Side-chain replacements in a minibinder against endoribonuclease YbeY

The starting design was a 72-residue minibinder modelled against endoribonuclease YbeY from a Eubacteriaceae bacterium, with its third strand paired along a strand of the target.

Target sequence: MMKIQINIHNQTKLDVPKEYEKLFQQCAETVFADSEECYEIGLNIVEEEEIQRLNRDYRKVDKVTDVLSFFLNDEDMAEQDGYIYLGDVILCAKQAQRQAKDYGHSLQREMMYLFVHALLHLKGYDHMQEAEKAQMRKEEEKVMKSIGLERI

Starting design: MKYLVSEHYILVRDKNGKEEWIQVSVTYRERNKKTGRTLTLRVWPRSYKMRPLLEDGEILKSSVKIYEEEEE

Structure prediction before any mutation:
């Protein structure tokens, strides 16, 4: 039984290769390897219009963004088939493509980096102060290294 | 009904000394009127502009704005 289940919903015309799906799952398993609970997370790959709408609706910022992390936390966390639904990652493929080009990274590396960043938020990491930022960046690097996509 | 609970910000200084407030997260709650239980939703944005500030900038301070909870 897996510690973490990633449900991938691609709402774009971009094909998501099978190797990307495996990498998404590997990242999640690395991030949540030490968790006592089993979690389920939705990964929604969307177009610019949809992430702009979500950004507007939830943050009142009418702009495209690269990733949004939606964490669900309640007193009545519902288990289904032994999994607790933790939340959703919304990832804009077109924005990731632009960023990959600008930073000189592959699309694969950029998408995995954004996904790992979002997963760490869902696990409870943040960057409200330097010490938190440093720890979160350390965890990001650890996960990226585990899939062979670390920064050189 | 979903309602705003808090907004979290950091003040970041970039490598040129320019300071800018950026929003790190926003938190909402929704009360289930039938059960009286609450669901908390927290959203973290990430933007192209935010990345260099987090990677190369210095966090000078943080700010959290908390809103009163509605009872209805």

Binder Thr40, Arg42, Trp44 and Arg46 made backbone hydrogen bonds along target residues Asp66 to Asn73, while binder Leu41 and Val43 rested against target Tyr58 and Phe70. The binder's helix lay against target Tyr103, and binder His8, Ile10, Val24 and Ile59 gathered around target Met128.

All structures were computed, and the effect of each replacement was inferred from the predicted interface, not measured. Each candidate was made from, and compared with, the best design at that point, called the baseline. Residues below are the binder's unless assigned to the target.

1. V24R was predicted to weaken binding greatly. Val24, in the second strand, had lain against target His127 and Met128, and with arginine there the binder could not be placed reliably. A long, charged side chain probably did not suit a site occupied by a small nonpolar one.

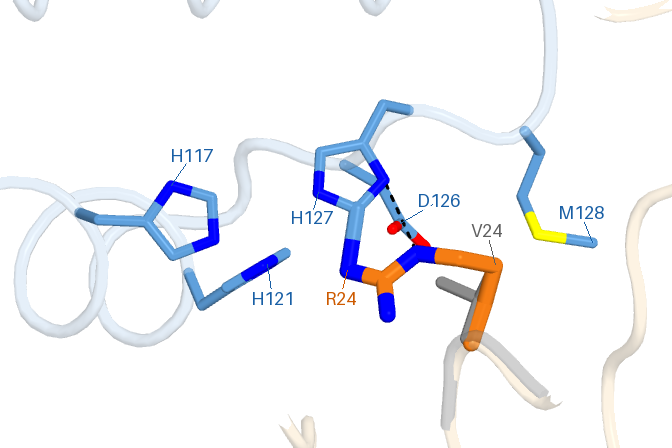
V24R, with the old side chain in gray, the new one in orange and target residues, including His127 and Met128, in blue. Only one of the repeated predictions is pictured each time, with dashes for its possible hydrogen bonds; the text follows the consensus of the predictions, so the two can differ.

2. G57E+I59Q scored far below the baseline. The backbone of loop residue Gly57 had hydrogen-bonded to target Lys133, and Ile59, in the fourth strand, had covered target Met128, Gln129, Glu130 and Lys133. No dependable complex emerged. Losing either glycine's flexibility or isoleucine's nonpolar surface could have been responsible.

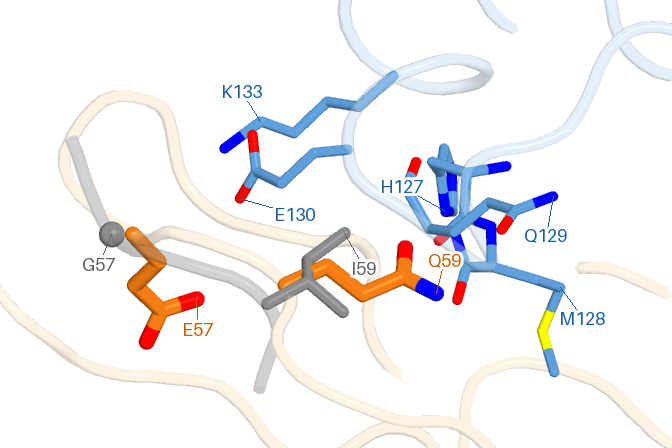
G57E+I59Q, laid onto the baseline's pose, near target Met128, Glu130 and Lys133.

3. P52K was predicted to improve binding and became the baseline. This helix position only grazed target Tyr103, as proline or as lysine, but Arg51 and Glu55 gained hydrogen bonds to that tyrosine and Leu54 settled against target Lys133. Arg46 lost its bond to target Thr65 and its packing against target Tyr113, and Glu55 left target Arg137. Removing proline may have let the helix seat its other side chains better.

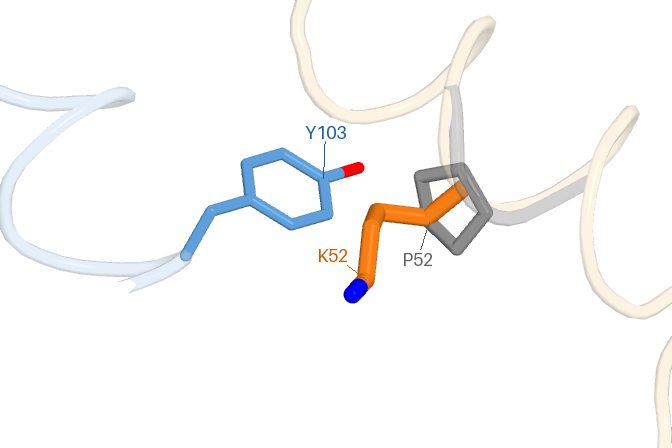
P52K beside target Tyr103.

4. I59F was predicted to impair binding severely. Isoleucine had fitted against the target stretch from Met128 to Lys133, whereas phenylalanine left the binder's position uncertain. Nonpolar character alone was apparently not enough, and the ring may have been too large or the wrong shape.

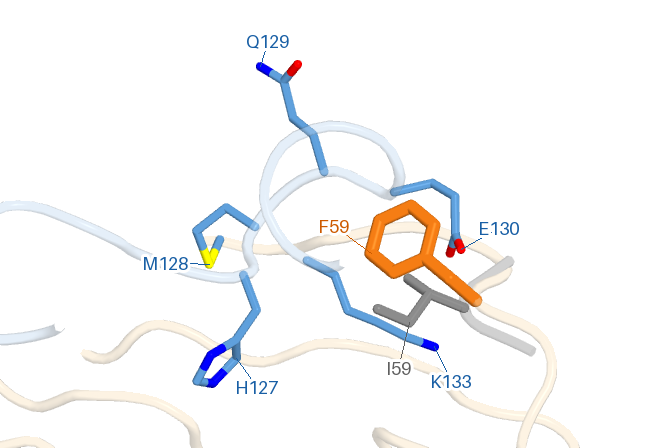
I59F near target Met128, Gln129, Glu130 and Lys133.

5. R42M+P45E scored far lower than the baseline. In the third strand, Arg42 had formed a salt bridge with target Asp126, and Pro45 had leaned on target Arg59. The candidate had no well-defined binding mode, and the loss of a positive charge could not be separated from the exchange of a rigid proline for an acid.

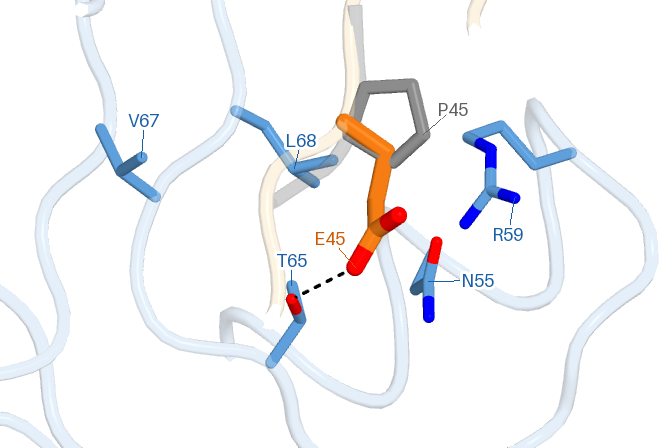
P45E near target Arg59, Thr65, Val67 and Leu68.

6. L41R+W44I was predicted to weaken binding sharply. Leu41 had contacted target Tyr58, Phe70 and Leu72. Trp44 had lain against target Ser69, Phe71 and His121 and hydrogen-bonded to target His121 and Asp126. No reliable arrangement was found. Plausible causes were a charge entering a nonpolar patch and the loss of the indole's broad face and hydrogen-bond donor.

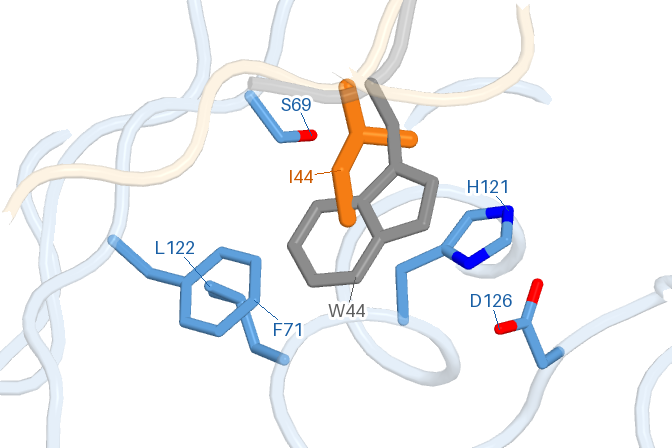
W44I near target Ser69, Phe71, His121 and Asp126.

7. T40I+I59T scored below the baseline. Ile40 kept the backbone bond to target Asn73. Thr59 added a hydrogen bond to target Glu130 but gave up isoleucine's packing against target Met128, Gln129 and Lys133. The smaller footprint at position 59 was a plausible cost, although neither replacement was tested alone.

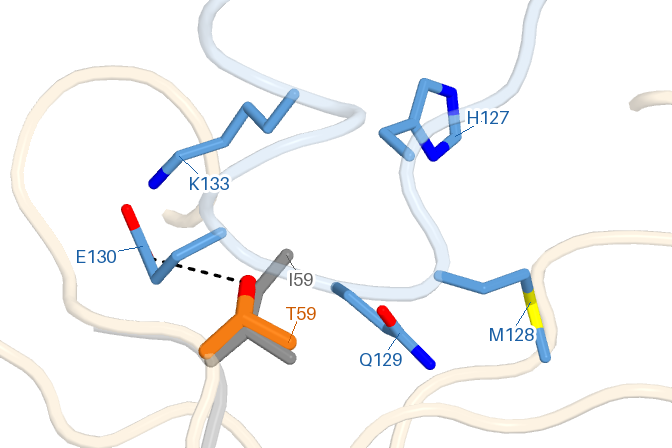
I59T near target Met128, Gln129, Glu130 and Lys133.

8. Y48P+E55D was predicted to impair binding greatly. Both replacements lay in the helix. Pro48 still touched target Gln99 but no longer target Tyr103, and Asp55 exchanged glutamate's contacts with that tyrosine for a salt bridge to target Arg137. Arg51 also lost its hydrogen bond to the tyrosine. The new salt bridge apparently did not make up for this looser hold.

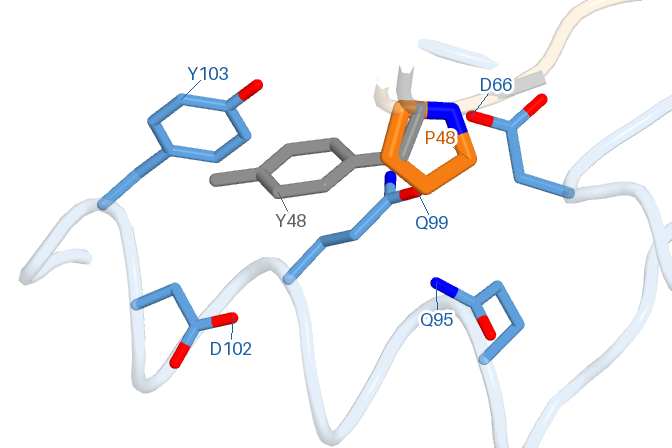
Y48P near target Gln99, Asp102 and Tyr103.

9. R46P scored far below the baseline. Arg46 had paired its backbone with target Asp66 and Val67 and hydrogen-bonded to target Tyr113 and His117, whereas proline only rested on target Thr65. Ser47 picked up contacts with target Asp66 and His117. Proline lacks an amide hydrogen and constrains the backbone, so it probably disrupted this end of the strand pairing.

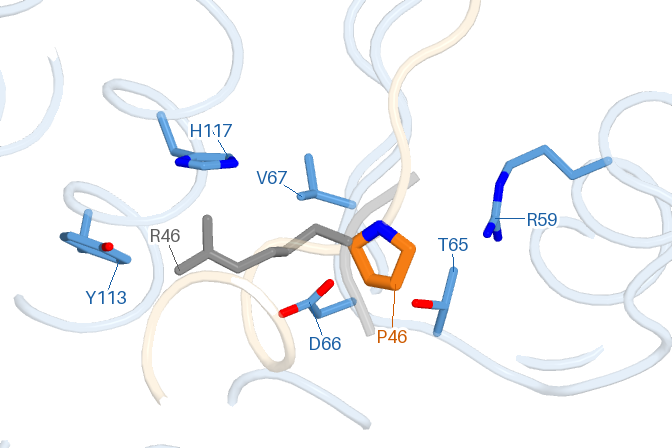
R46P near target Thr65, Asp66, Val67 and His117.

10. Q23F+V26I left predicted binding essentially unchanged and was not carried forward. In the second strand, Phe23 lay against target Arg59 where glutamine had hydrogen-bonded to it, and Ile26, like valine, only brushed target Tyr58. Packing may have roughly compensated for the lost hydrogen bond.

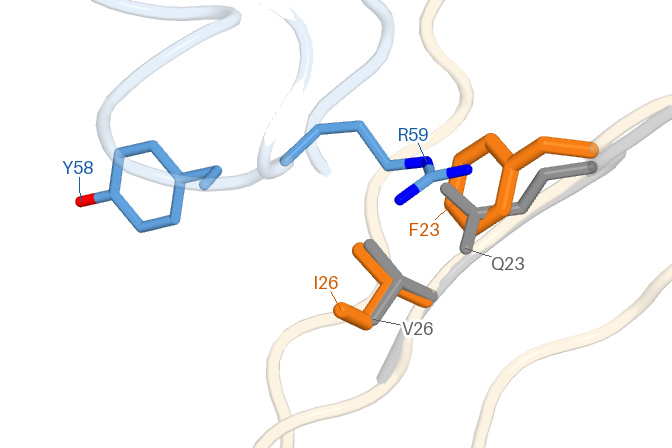
Q23F+V26I beside target Tyr58 and Arg59.

11. R46L+Y48E was predicted to strengthen binding, and both replacements joined P52K in the baseline. Leu46 lost arginine's hydrogen bonds to target Tyr113 and His117, but kept the backbone pairing, stayed against target Val67 and His117, and regained the backbone bond to target Thr65. Glu48 gained a backbone hydrogen bond to target Asp66, although it sat near the like charge of target Asp102. Contacts with target Tyr103 thinned here too, so their loss alone was unlikely to explain candidate 8. Better backbone bonding may have outweighed the costs, but neither replacement could be credited separately.

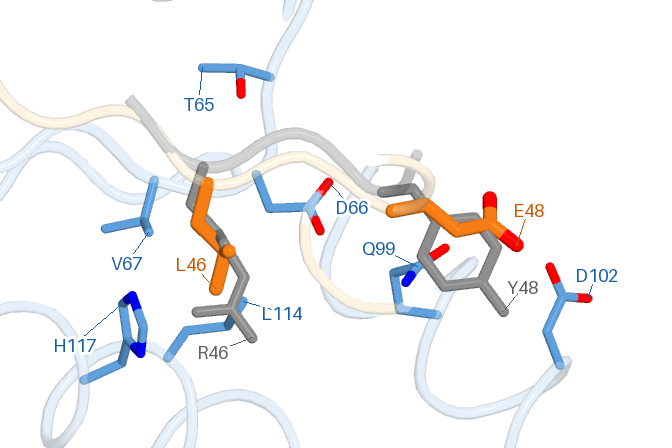
R46L+Y48E near target Thr65, Asp66, Val67, Asp102 and His117.

12. S47Q scored below the new baseline. Both serine and glutamine made only marginal contact with target Thr65 and Asp66, but the neighbouring Leu46 and Glu48 lost their backbone bonds to that aspartate. The longer side chain may have displaced the end of the strand.

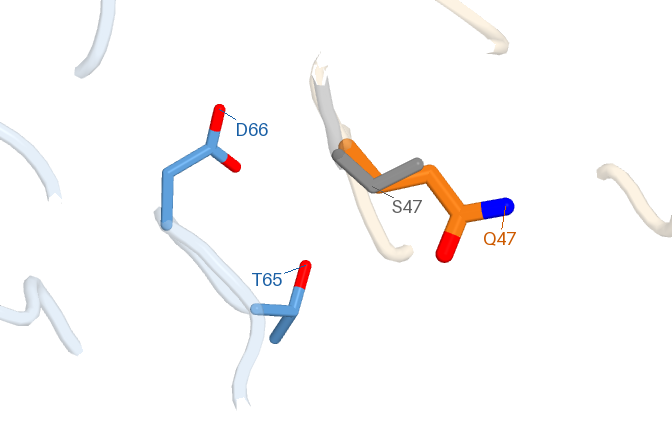
S47Q beside target Thr65 and Asp66.

13. R42K+R51Q was predicted to weaken binding severely. Arg42 had contacted target Phe71 and Asp126, while Arg51 had lain against target Tyr103 and Tyr113 and formed a salt bridge with target Glu110. The candidate could not be positioned with confidence. Lysine preserved the charge at position 42 and glutamine removed it at position 51, but either could have contributed.

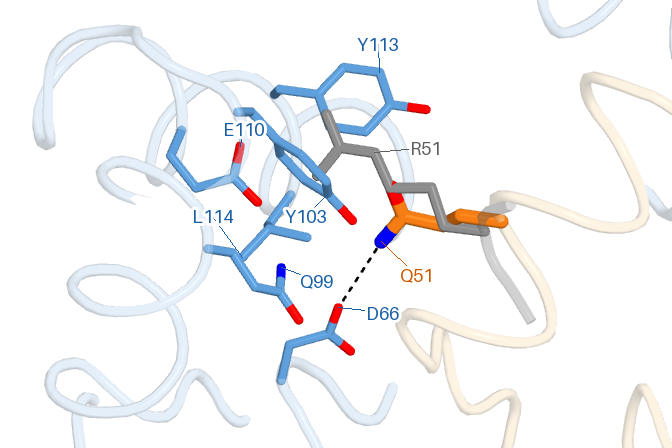
R51Q near target Tyr103, Glu110 and Tyr113.

14. H8N+L39E scored far beneath the baseline. His8, in the first strand, had touched target Met128, and Leu39, in the third, had rested on target Asp74. No convincing complex was obtained. Repulsion between Glu39 and that aspartate was one possibility, alongside lost packing at either position.

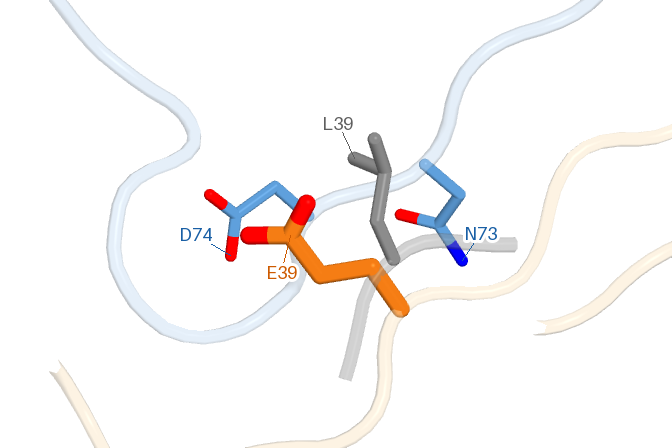
L39E, laid onto the baseline's pose, beside target Asn73 and Asp74.

15. L39Y+V43S was predicted to impair binding greatly. Val43 had nestled against target Tyr58, Arg59 and Phe70, where a small polar serine would offer less packing, and Tyr39 put a bulky ring in place of the leucine beside target Asp74. The binder's placement became uncertain, possibly through both changes.

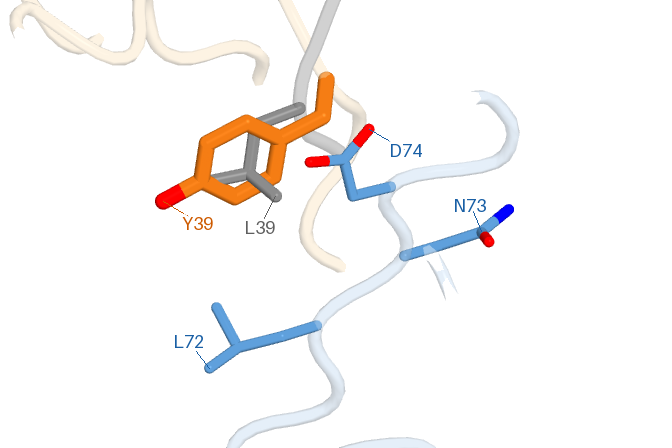
L39Y, laid onto the baseline's pose, near target Leu72, Asn73 and Asp74.

16. H8R+S62P scored above the baseline and replaced it. Arg8 maintained the contact with target Met128, and Pro62, in the fourth strand, pressed against this methionine where serine had scarcely reached it. Elsewhere, Thr38 gained hydrogen bonds to target Glu75 and Ser47 a backbone bond to target Thr65, while the losses included the salt bridge from Arg42 to target Asp126. Fuller enclosure of the methionine and added bonding along the strand may both have helped, though the replacements were not tested separately.

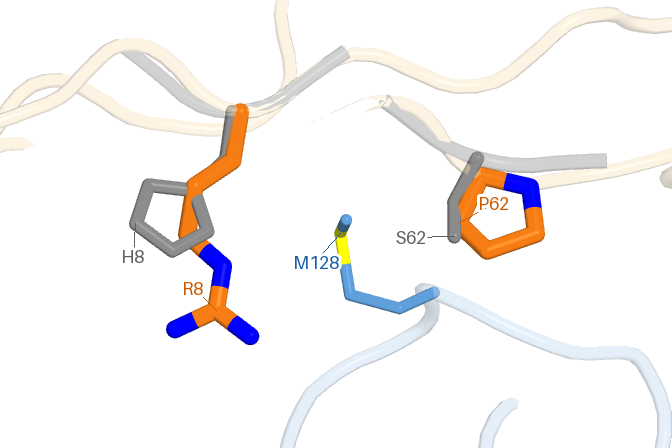
H8R+S62P beside target Met128.

17. R42K+S63E was predicted to weaken binding. Lys42 kept arginine's backbone bond and packing with target Phe71, and position 63, in the fourth strand, remained at the fringe of target Met128. Ser47 lost its bond to target Thr65, but contacts at the replaced positions did not explain the result.

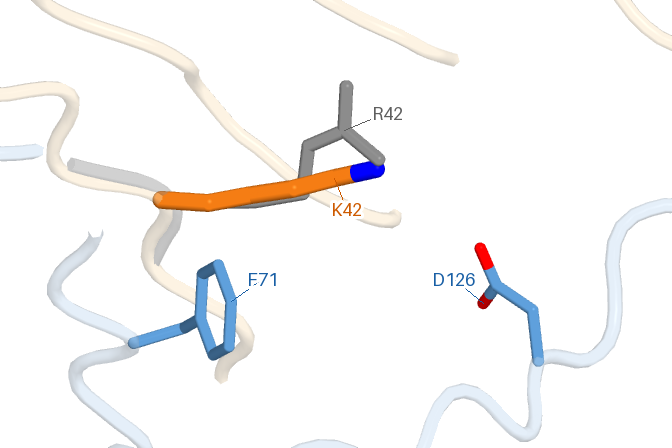
R42K near target Phe71 and Asp126.

18. R42K alone scored below the baseline, showing that S63E was not needed for a decline. Contacts with target Phe71 again persisted, and Arg8 gained a salt bridge to target Asp126, while Thr38 and Ser47 lost hydrogen bonds to target Glu75 and Thr65, respectively. Arginine may have seated the strand better, although its own contacts gave no clear reason.

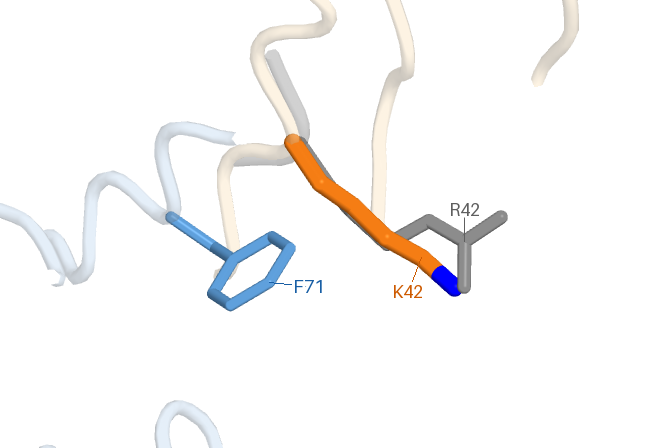
R42K beside target Phe71.

19. L39K was predicted to weaken binding greatly. Leu39 had lain against target Leu72 and Asp74, and lysine gave no reliable binding mode despite carrying a charge opposite to the aspartate's. Together with the candidates containing glutamate or tyrosine here, this suggested that leucine's nonpolar shape mattered more than charge matching.

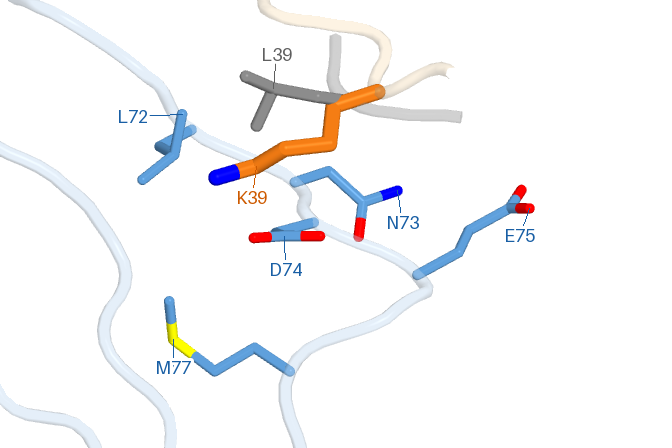
L39K, laid onto the baseline's pose, near target Leu72, Asp74 and Glu75.

The best design overall was candidate 16, which carried H8R+R46L+Y48E+P52K+S62P. It scored far above the starting design, and its interface was predicted with confidence.

Final design: MKYLVSERYILVRDKNGKEEWIQVSVTYRERNKKTGRTLTLRVWPLSEKMRKLLEDGEILKPSVKIYEEEEE

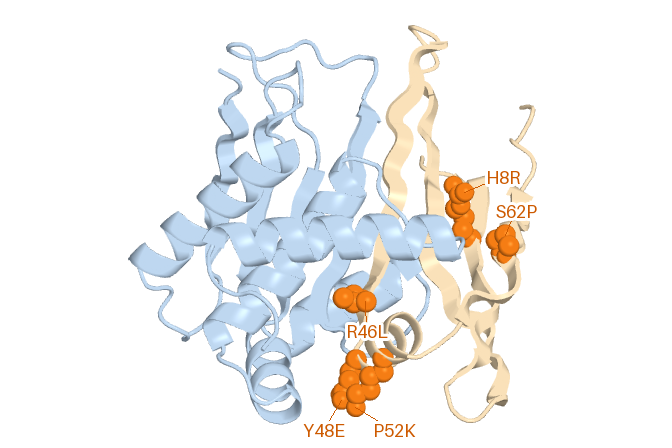
The final complex, with the target in pale blue, the binder in pale orange and side chains that differ from the start as orange spheres.

The predictions favored a binder built around a strand paired with target Asp66 to Glu75. Along it, they favored leucine at position 39, nonpolar Leu41 and Val43 against target Tyr58 and Phe70, arginine over lysine at 42, and tryptophan at 44 beside target Phe71 and His121. The evidence for positions 41, 43 and 44 came only from paired replacements. Position 46 accommodated leucine or arginine, both of which preserved the backbone pairing, and the small serine was preferred to glutamine at 47.

Around target Met128, the predictions favored compact aliphatic side chains, Val24 and Ile59, supported by the combination of Arg8 and Pro62. In the helix they favored lysine over proline at 52 and accepted Glu48 alongside Leu46, and every baseline kept Arg51 against target Tyr103, Glu110 and Tyr113. They disfavored proline at 46, an aromatic ring at 59 and the charged side chains tried at 24 and 39. Less certainly, they also disfavored polar residues at 43 and 59 and proline at 48.